# Editing a nanobody against ribonuclease P protein subunit p20

The target is ribonuclease P protein subunit p20 from Anaeramoeba.

Target sequence: MNLSNYNFVKRVPVHPKSNKNDIYVCSKNSINSLMKRAIKLFDSGVFQIKIHALGYSINKAIEFALLLQEKYLNNLEVSPTTSSEELFDEYQPIEDGLEPISQTRVNSSIHILITRKKD

Starting nanobody, numbered sequentially rather than by an antibody scheme: QVQLVESGGGSVQAGGSLRLSCVASGDTDDILAYGWFRQAPGKEREGVAALDLFFDSTYYADSVKGRFTVSLDNAKNTVYLQMNSLKPEDTALYYCAANLDLIRRPLNPGKYSYWGQGTQVTVSA

This is the structural model for those sequences.
Amino acid sequence: MNLSNYNFVKRVPVHPKSNKNDIYVCSKNSINSLMKRAIKLFDSGVFQIKIHALGYSINKAIEFALLLQEKYLNNLEVSPTTSSEELFDEYQPIEDGLEPISQTRVNSSIHILITRKKD
Amino acid sequence: QVQLVESGGGSVQAGGSLRLSCVASGDTDDILAYGWFRQAPGKEREGVAALDLFFDSTYYADSVKGRFTVSLDNAKNTVYLQMNSLKPEDTALYYCAANLDLIRRPLNPGKYSYWGQGTQVTVSA
């Protein structure tokens, strides 16, 4: 398939509503910045956070959760769940006469619920 | 905190091209979305193009699809807007924006927390 006549455009996915207690792990963010965000949330009185990651970022999310557990001397309840996410890709033509190309791919996800133990 | 600085604006004749740049500094590791917005005199600020870094998705306003391309150089923390086939209707002050959390509608300016000062783009007939 010759894609030189197309712009790659990912379609608007179904996004969950985000809040301050949801931490989204991606290739750009570092574990150090994720740790600072989680610690700041817990210091502000937040009792529960949820960590989200897709594909290649899953390993980072697990490492992040384990480092949080170590920092809090295992005084955190960690509840991971795994899922699959449909991702929508779109190639928009830049020339007249070409039809758009739409593709769906599935990527693994992890969602880690972290709750402070109130001891 | 995030600071955003746009550059690359200017004047061009219709049919021409410009490339806008937006350099992010500060807590850039926390950014999950970048957006380009524009505001013509007397009009509301409107979304032009956006990047979602969690889903790796790009979004474009219908009026610019096929003409504008948004991209990110993550190593330089720089977002680009390549604007081709410019029209007089594209004349506006263009803003770069960023957010530290997911945005359900990435072209909605009301969901972005950090903004640059803007760079003027003027397209003459």
């Amino acid at each position: 398939m010759n894609l030189s006549n197309y712009n790659f455009v990912k379609r608007v996915p179904v996004h969950p509503k985000s809040n301050k207690n949801d931490i989204y792990v991606c290739s750009k963010n570092s574990i150090n910045s994720l740790m600072k965000r989680a610690i700041k949330l817990f210091d502000s009185g937040v009792f529960q956070i949820k960590i989200h990651a897709l594909g290649y970022s899953i390993n980072k999310a697990i490492e992040f959760a384990l480092l949080l557990q170590e920092k809090y001397l295992n005084n955190l309840e960690v509840s991971p769940t795994t899922s699959s996410e449909e991702l929508f890709d779109e190639y928009q033509p830049i020339e007249d006469g070409l039809e758009p190309i739409s593709q769906t791919r599935v990527n693994s996800s992890i969602h880690i619920l972290i709750t402070r133990k109130k001891d | 905190q995030v600071q955003l600085v746009e550059s690359g604006g200017g004047s061009v004749q219709a049919g021409g091209s410009l490339r806008l740049s937006c350099v992010a500094s500060g807590d850039t590791d926390d950014i999950l979305a970048y957006g380009w917005f524009r505001q013509a005199p007397g009009k509301e600020r409107e979304g032009v193009a956006a990047l979602d870094l969690f889903f790796d998705s790009t979004y474009y306003a219908d009026s610019v699809k096929g003409r504008f391309t948004v991209s990110l150089d993550n190593a330089k923390n720089t977002v680009y807007l390549q604007m081709n086939s410019l029209k007089p209707e594209d004349t506006a002050l263009y803003y770069c924006a960023a957010n530290l959390d997911l945005i359900r509608r990435p072209l909605n300016p009301g969901k972005y927390s950090y903004w640059g000062q803007g760079t003027q783009v003027t397209v003459s007939a």

Every structure and outcome here is a computed prediction, and none has been confirmed by experiment.

## The CDRs and the target's His15 loop

What happens when the binder's Asp101, in CDR3, is changed to Glu?

The edit is predicted to be neutral, and the starting nanobody remains the working design. Asp101 forms a salt bridge with the target's Arg37, whereas the longer Glu only grazes the target's Lys20. Losing the bridge at no apparent cost suggests that it contributes little.

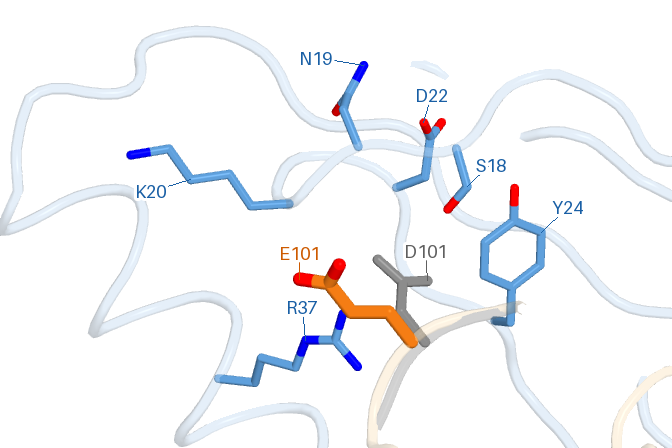
Asp101 (gray) to Glu (orange), with target residues in blue, including Lys20, Tyr24 and Arg37. These views use one predicted model apiece and draw its polar contacts as dashes; a bond that most other predictions lack is treated as absent in the text.

How does Phe55 to Trp, in CDR2, fare?

It is predicted to improve binding and joins the working design. Phe55 rests against the target's Pro13, His15 and Leu54. Trp keeps these contacts, reaches the target's Val12, Glu85 and Leu87, and hydrogen bonds to His15, while the binder's Asp52 loses its own bond to that histidine. The backbone hydrogen bond from position 55 to the target's Lys10 also goes, but the binder's Asp56 gains a salt bridge with that lysine. The larger ring probably covers this mostly nonpolar patch more fully.

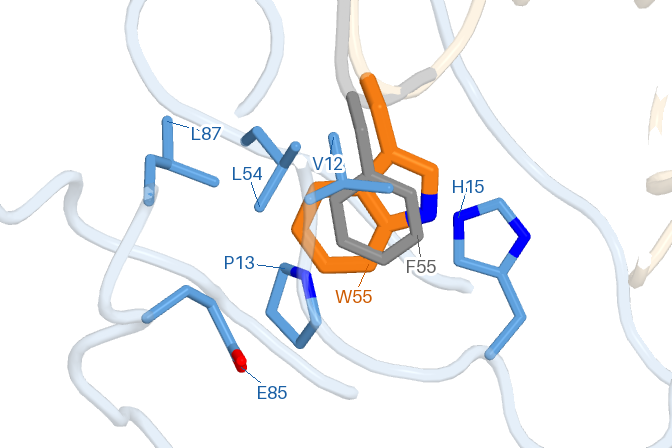
Phe55 to Trp, with the target's Val12, Pro13, His15, Leu54, Glu85 and Leu87.

What comes of pairing Thr28 to Tyr in CDR1 with Arg104 to Gln in CDR3?

The pair comes out ahead in the prediction, and both edits are kept. Tyr28, like the Thr before it, only brushes the target's Lys28. Arg104 makes glancing contact with the target's Val14, His15 and Lys17, whereas Gln hydrogen bonds to the His15 backbone and lies against Lys17. The binder's Trp55 slips off the target's Pro13. A neutral amide may suit the neighborhood of a lysine better than a positive charge, though this step cannot separate the edits.

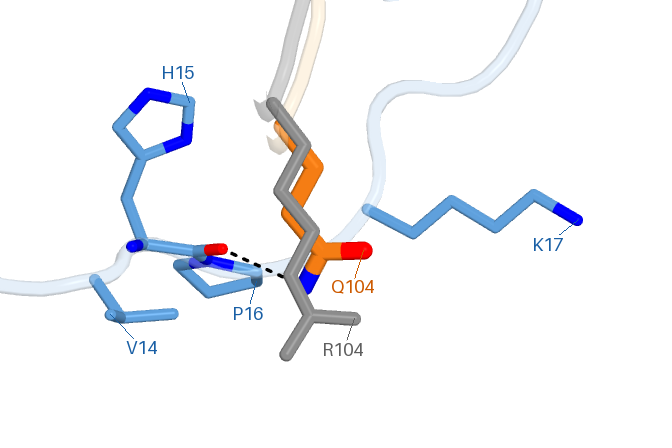
Arg104 to Gln, with the target's Val14, His15, Pro16 and Lys17.

What if Phe54 to Leu in CDR2 is combined with Asp101 to Met and Gln104 to Asp in CDR3?

The combination is predicted to impair binding severely and is dropped. No reliable binding arrangement emerges, so the new contacts are unknown. In the working design, Phe54 sits against the target's Tyr24, His52, Ala53 and Leu54, Asp101 pairs with its Arg37, and Gln104 bonds to its His15 backbone. Losing the aromatic ring is a plausible cause, but any of the edits could contribute.

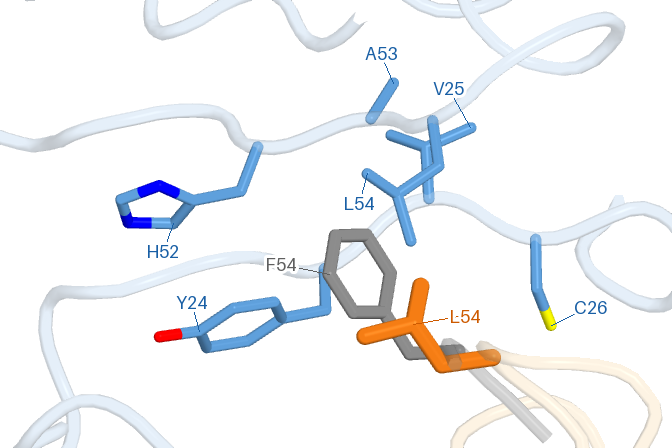
Phe54 to Leu, with target residues including Tyr24, His52, Ala53 and Leu54.

How does CDR2 respond to Trp55 to Thr, Ser57 to Trp and Tyr59 to Trp together?

These edits are expected to reduce affinity and are not kept. Thr55 still touches the target's His15 and Leu54 but gives up Val12, Glu85, Leu87 and the hydrogen bond to His15, which the binder's Asp52 takes over. Trp57 extends beyond the target's Lys10, where Ser rested, to Val12, Pro13, His15 and Leu87. Trp59 leans on Val12, which Tyr only skimmed. Large rings nearby apparently do not make up for the one removed from position 55, although they may carry costs of their own.

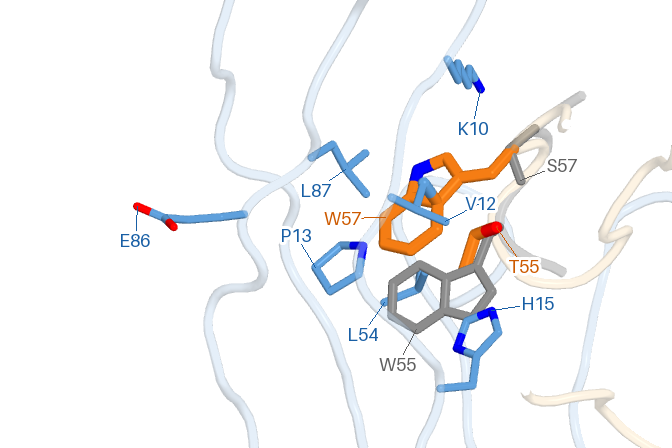
Trp55 to Thr and Ser57 to Trp, with target residues including Lys10, Val12, His15 and Leu87.

What do Pro106 to Leu and Gly110 to Asp do in CDR3?

They are predicted to be neutral, leaving the working design unchanged. Neither original residue has a lasting contact with the target, and Asp110 finds none. Leu106 comes lightly against the target's Val12 and His15, and the binder's Trp55 returns to the target's Pro13, with no net effect.

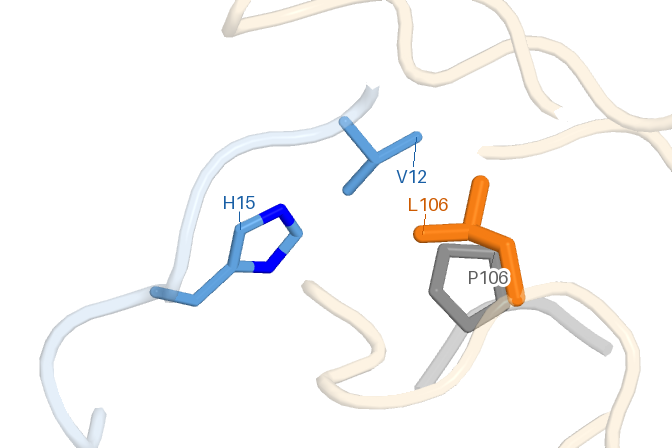
Pro106 to Leu, with the target's Val12 and His15.

## From the target's Lys28 to its Lys20

What is the effect of Leu53 to Tyr in CDR2?

The edit comes out behind in the prediction and is discarded. Leu53 lies against the target's Lys28. Tyr keeps that contact and adds the target's Cys26, but the binder's Asp29 loses its hydrogen bond to the target's Ser30. The hydroxyl-bearing ring may disturb the way CDR1 sits nearby.

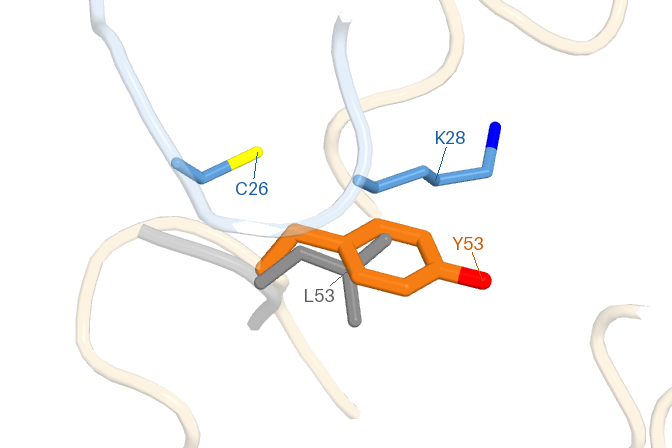
Leu53 to Tyr, with the target's Cys26 and Lys28.

What follows from Tyr59 to Asn in CDR2, together with Asp101 to Tyr and Pro106 to Leu in CDR3?

This step is expected to enhance affinity greatly, and all three edits enter the working design. Position 101 trades its salt bridge with the target's Arg37 for packing against Asn19 and Lys20, where an aromatic ring can lie along the lysine's hydrocarbon stem. Leu106 settles on the target's Val12, which Pro did not hold, while Asn59 gives up Tyr's faint contact there.

The binder's Ser57 now touches the target's Val12 and hydrogen bonds to its Arg11 backbone, and Trp55 shifts from Val12 to Pro13. The binder's Lys65 no longer sits near the like-charged Arg11, while its Asp30 loses a hydrogen bond to the target's Ser33. Leu106 brought no gain alongside Asp110 earlier, so it may need its new partners, but no single edit can take the credit.

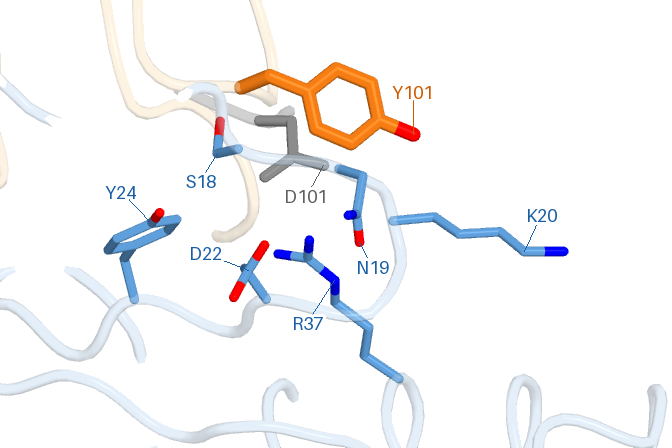
Asp101 to Tyr, with target residues including Asn19, Lys20 and Arg37.

What about Ile31 to Val in CDR1 with Asn99 to Thr in CDR3?

The pair comes out level in the prediction and is not adopted. Ile31 has no consistent target contact, whereas Val31 makes a backbone hydrogen bond to the target's Lys28. Position 99 stays clear of the target as either Asn or Thr.

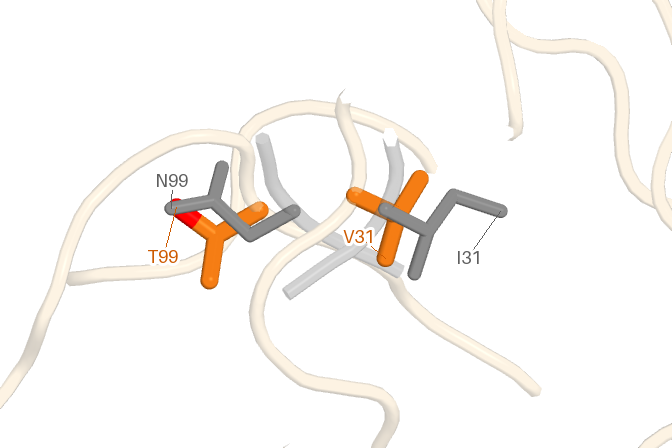
Ile31 to Val and Asn99 to Thr, with no target residue close enough to be drawn.

What happens when Leu102, in CDR3, becomes Gly?

The edit is predicted to be strongly deleterious, so Leu stays. Its side chain nestles against the target's His15, Ser18 and Tyr24, and Gly retains only the backbone hydrogen bond to Ser18. The binder's Ser57 also loses its hydrogen bonds to the backbone of the target's Lys10 and Arg11, as does Gln104 to the Pro13 backbone. Leu102 therefore seems to be a hydrophobic anchor that steadies CDR2 as well as its own loop.

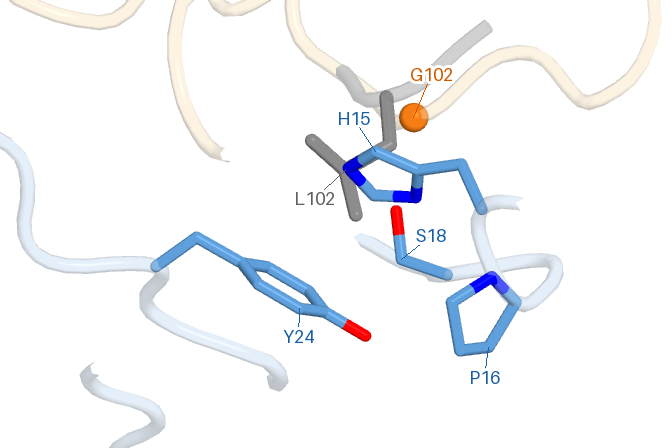
Leu102 to Gly, with the target's His15, Pro16, Ser18 and Tyr24.

How does Ile31 to Val fare on its own?

Predicted binding is essentially unchanged, and Ile is retained. Val31 again makes the backbone hydrogen bond to the target's Lys28 that Ile lacks. With the edit isolated, that bond appears to add little.

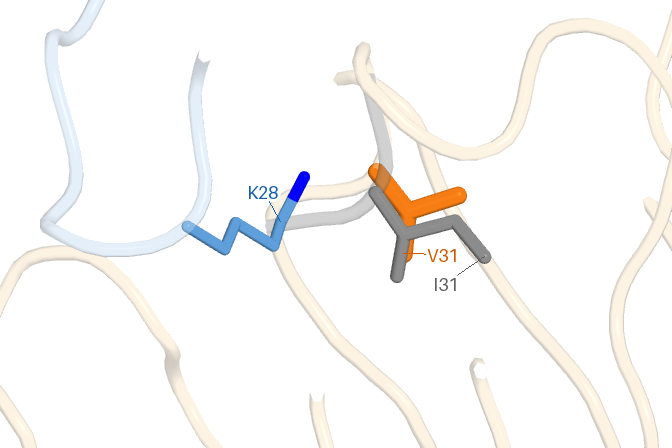
Ile31 to Val, with the target's Lys28.

What results from Phe54 to Arg and Ser57 to Thr in CDR2, plus Tyr101 to Phe in CDR3?

The set comes out far behind in the prediction and is rejected. The modelled complex is too uncertain for new contacts to be read. The edits alter Phe54's packing around the target's Tyr24 and Leu54, Ser57's close fit along its Lys10 to Val12, and Tyr101's seat on its Asn19 and Lys20. A charged Arg in place of a nonpolar ring is the most drastic change. Both steps that replace Phe54 lose a clear binding arrangement, which points to that residue without proving it responsible.

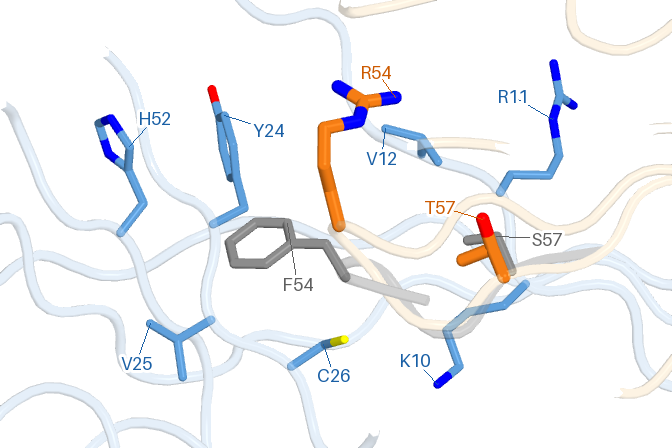
Phe54 to Arg and Ser57 to Thr, with target residues including Lys10, Arg11, Val12, Tyr24 and His52.

What does Leu53 to Phe do in CDR2?

It is predicted to be neutral, and Leu is kept. Like Tyr earlier, Phe adds the target's Cys26 to the existing Lys28 contact, and the binder's framework Asn74 gains a hydrogen bond to the Lys28 backbone. The contrast with Tyr could reflect the hydroxyl group, but the working design has also changed in between.

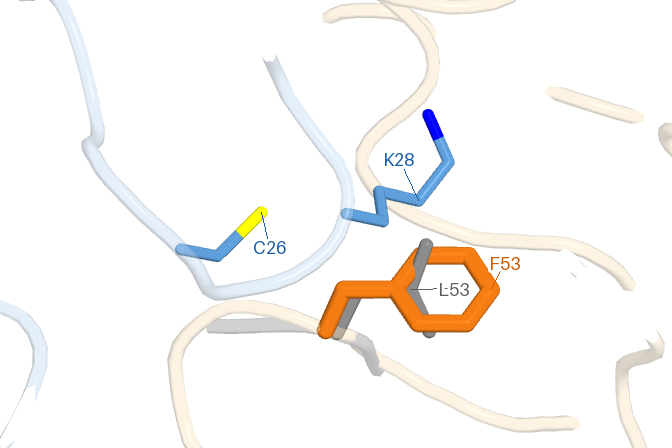
Leu53 to Phe, with the target's Cys26 and Lys28.

## CDR3 and CDR1

What is the effect of reversing a CDR3 charge with Arg105 to Asp?

Expected affinity stays about the same, and the edit is set aside. Neither side chain engages the target steadily, which probably explains why the charge matters so little.

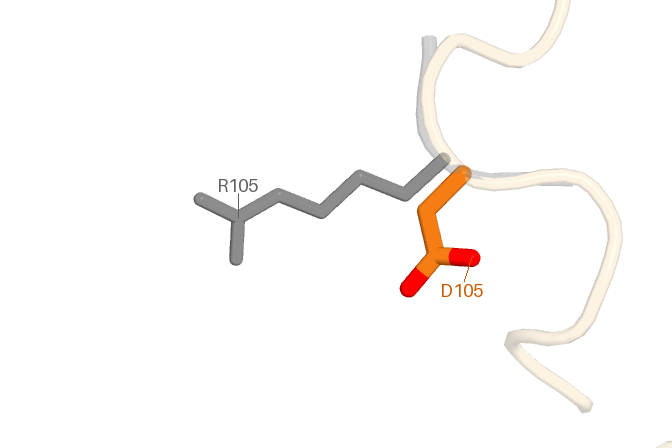
Arg105 to Asp, with no target residue near enough to be shown.

How does CDR1 take Ile31 to Val together with Ala33 to Ser?

The pair is predicted to be neutral and is not carried forward. Val31 once more gains its backbone hydrogen bond to the target's Lys28. The binder's position 33 has no regular target contact as Ala or Ser, so the new hydroxyl finds no partner there.

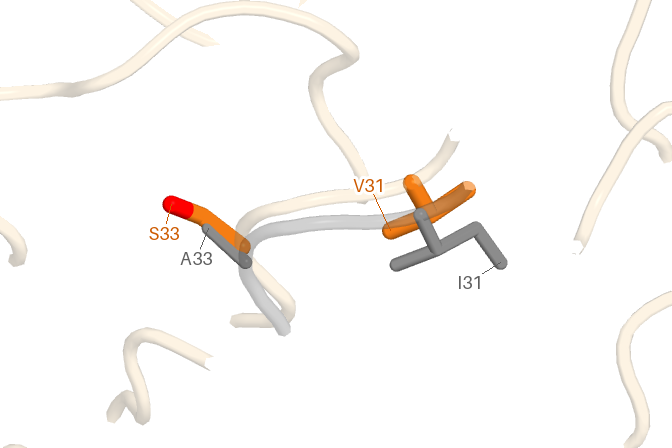
Ile31 to Val and Ala33 to Ser, with no target residue close enough to be drawn.

What comes of Ser113 to Ala in CDR3?

The edit comes out even in the prediction, and the working design stands. This position makes no sustained contact with the target before or after, so removing the hydroxyl gives up nothing at the interface.

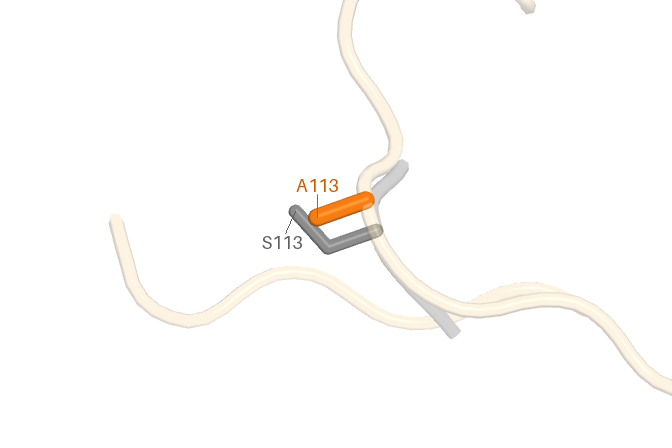
Ser113 to Ala, with no target residue near enough to appear.

What happens with Gln104 to Arg, which restores the starting residue in CDR3?

It is expected to reduce affinity sharply, so Gln stays. Gln104 hydrogen bonds to the backbone of the target's Pro13 and His15. Arg keeps the His15 bond and presses against His15 and Lys17, but loses the Pro13 bond, and the binder's Leu102 loses its backbone bond to the target's Ser18. A longer, positive side chain next to Lys17 probably unsettles the loop. This supports a role for Gln104 in the earlier gain it shared with Tyr28.

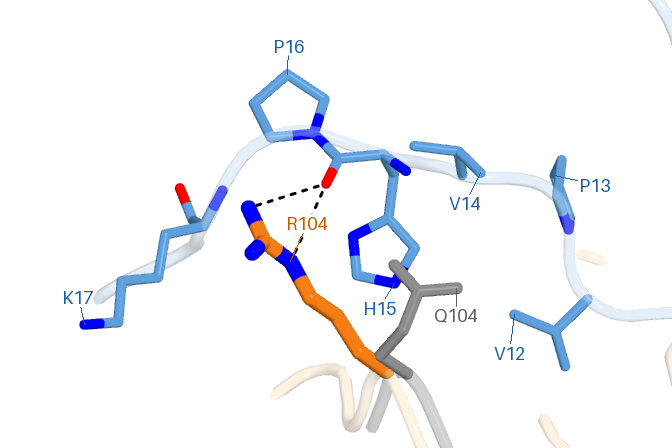
Gln104 to Arg, with target residues including Pro13, His15 and Lys17.

## The interface as a whole

The best design carries Thr28 to Tyr, Phe55 to Trp, Tyr59 to Asn, Asp101 to Tyr, Arg104 to Gln and Pro106 to Leu. It comes out far ahead of the starting nanobody in the prediction, with a confidently modelled interface.

Its sequence: QVQLVESGGGSVQAGGSLRLSCVASGDYDDILAYGWFRQAPGKEREGVAALDLFWDSTNYADSVKGRFTVSLDNAKNTVYLQMNSLKPEDTALYYCAANLYLIQRLLNPGKYSYWGQGTQVTVSA

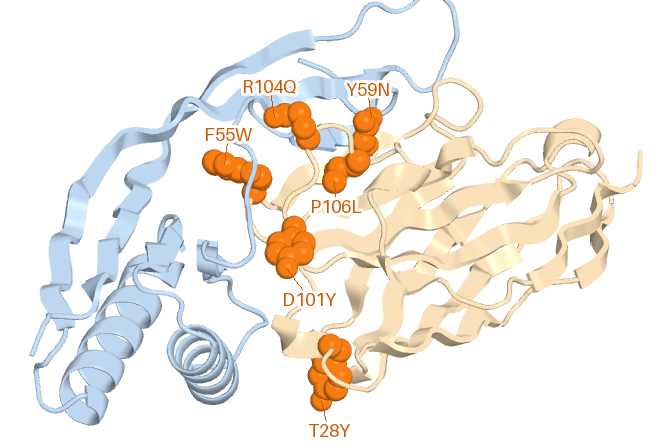
The whole final complex, with the target in pale blue, the binder in pale orange and the side chains that differ from the start as orange spheres.

The predictions favor a binder that holds the target's stretch from Lys10 to Lys20, and the strands beside it, with CDR2 and CDR3. Single edits give the clearest support to a large aromatic at binder position 55, over the target's Pro13, His15, Leu54 and Leu87; a hydrophobic Leu at 102, against its His15 and Tyr24; and a neutral Gln at 104, bonding to its backbone.

Combined edits suggest, less firmly, keeping Phe54 against the target's Tyr24 and His52, a small polar Ser57 along its Lys10 and Arg11, and Tyr101 on its Asn19 and Lys20, together with Asn59 and Leu106. The binder's Asp56 supplies a salt bridge to the target's Lys10, while the starting bridge to Arg37 appears dispensable.

The edits tried at binder positions 31, 33, 99, 105, 110 and 113 make little predicted difference. The predictions argue against stripping the side chain from 102, placing Arg at 104 or Tyr at 53, and, more tentatively, giving up the aromatic rings at 54 and 55.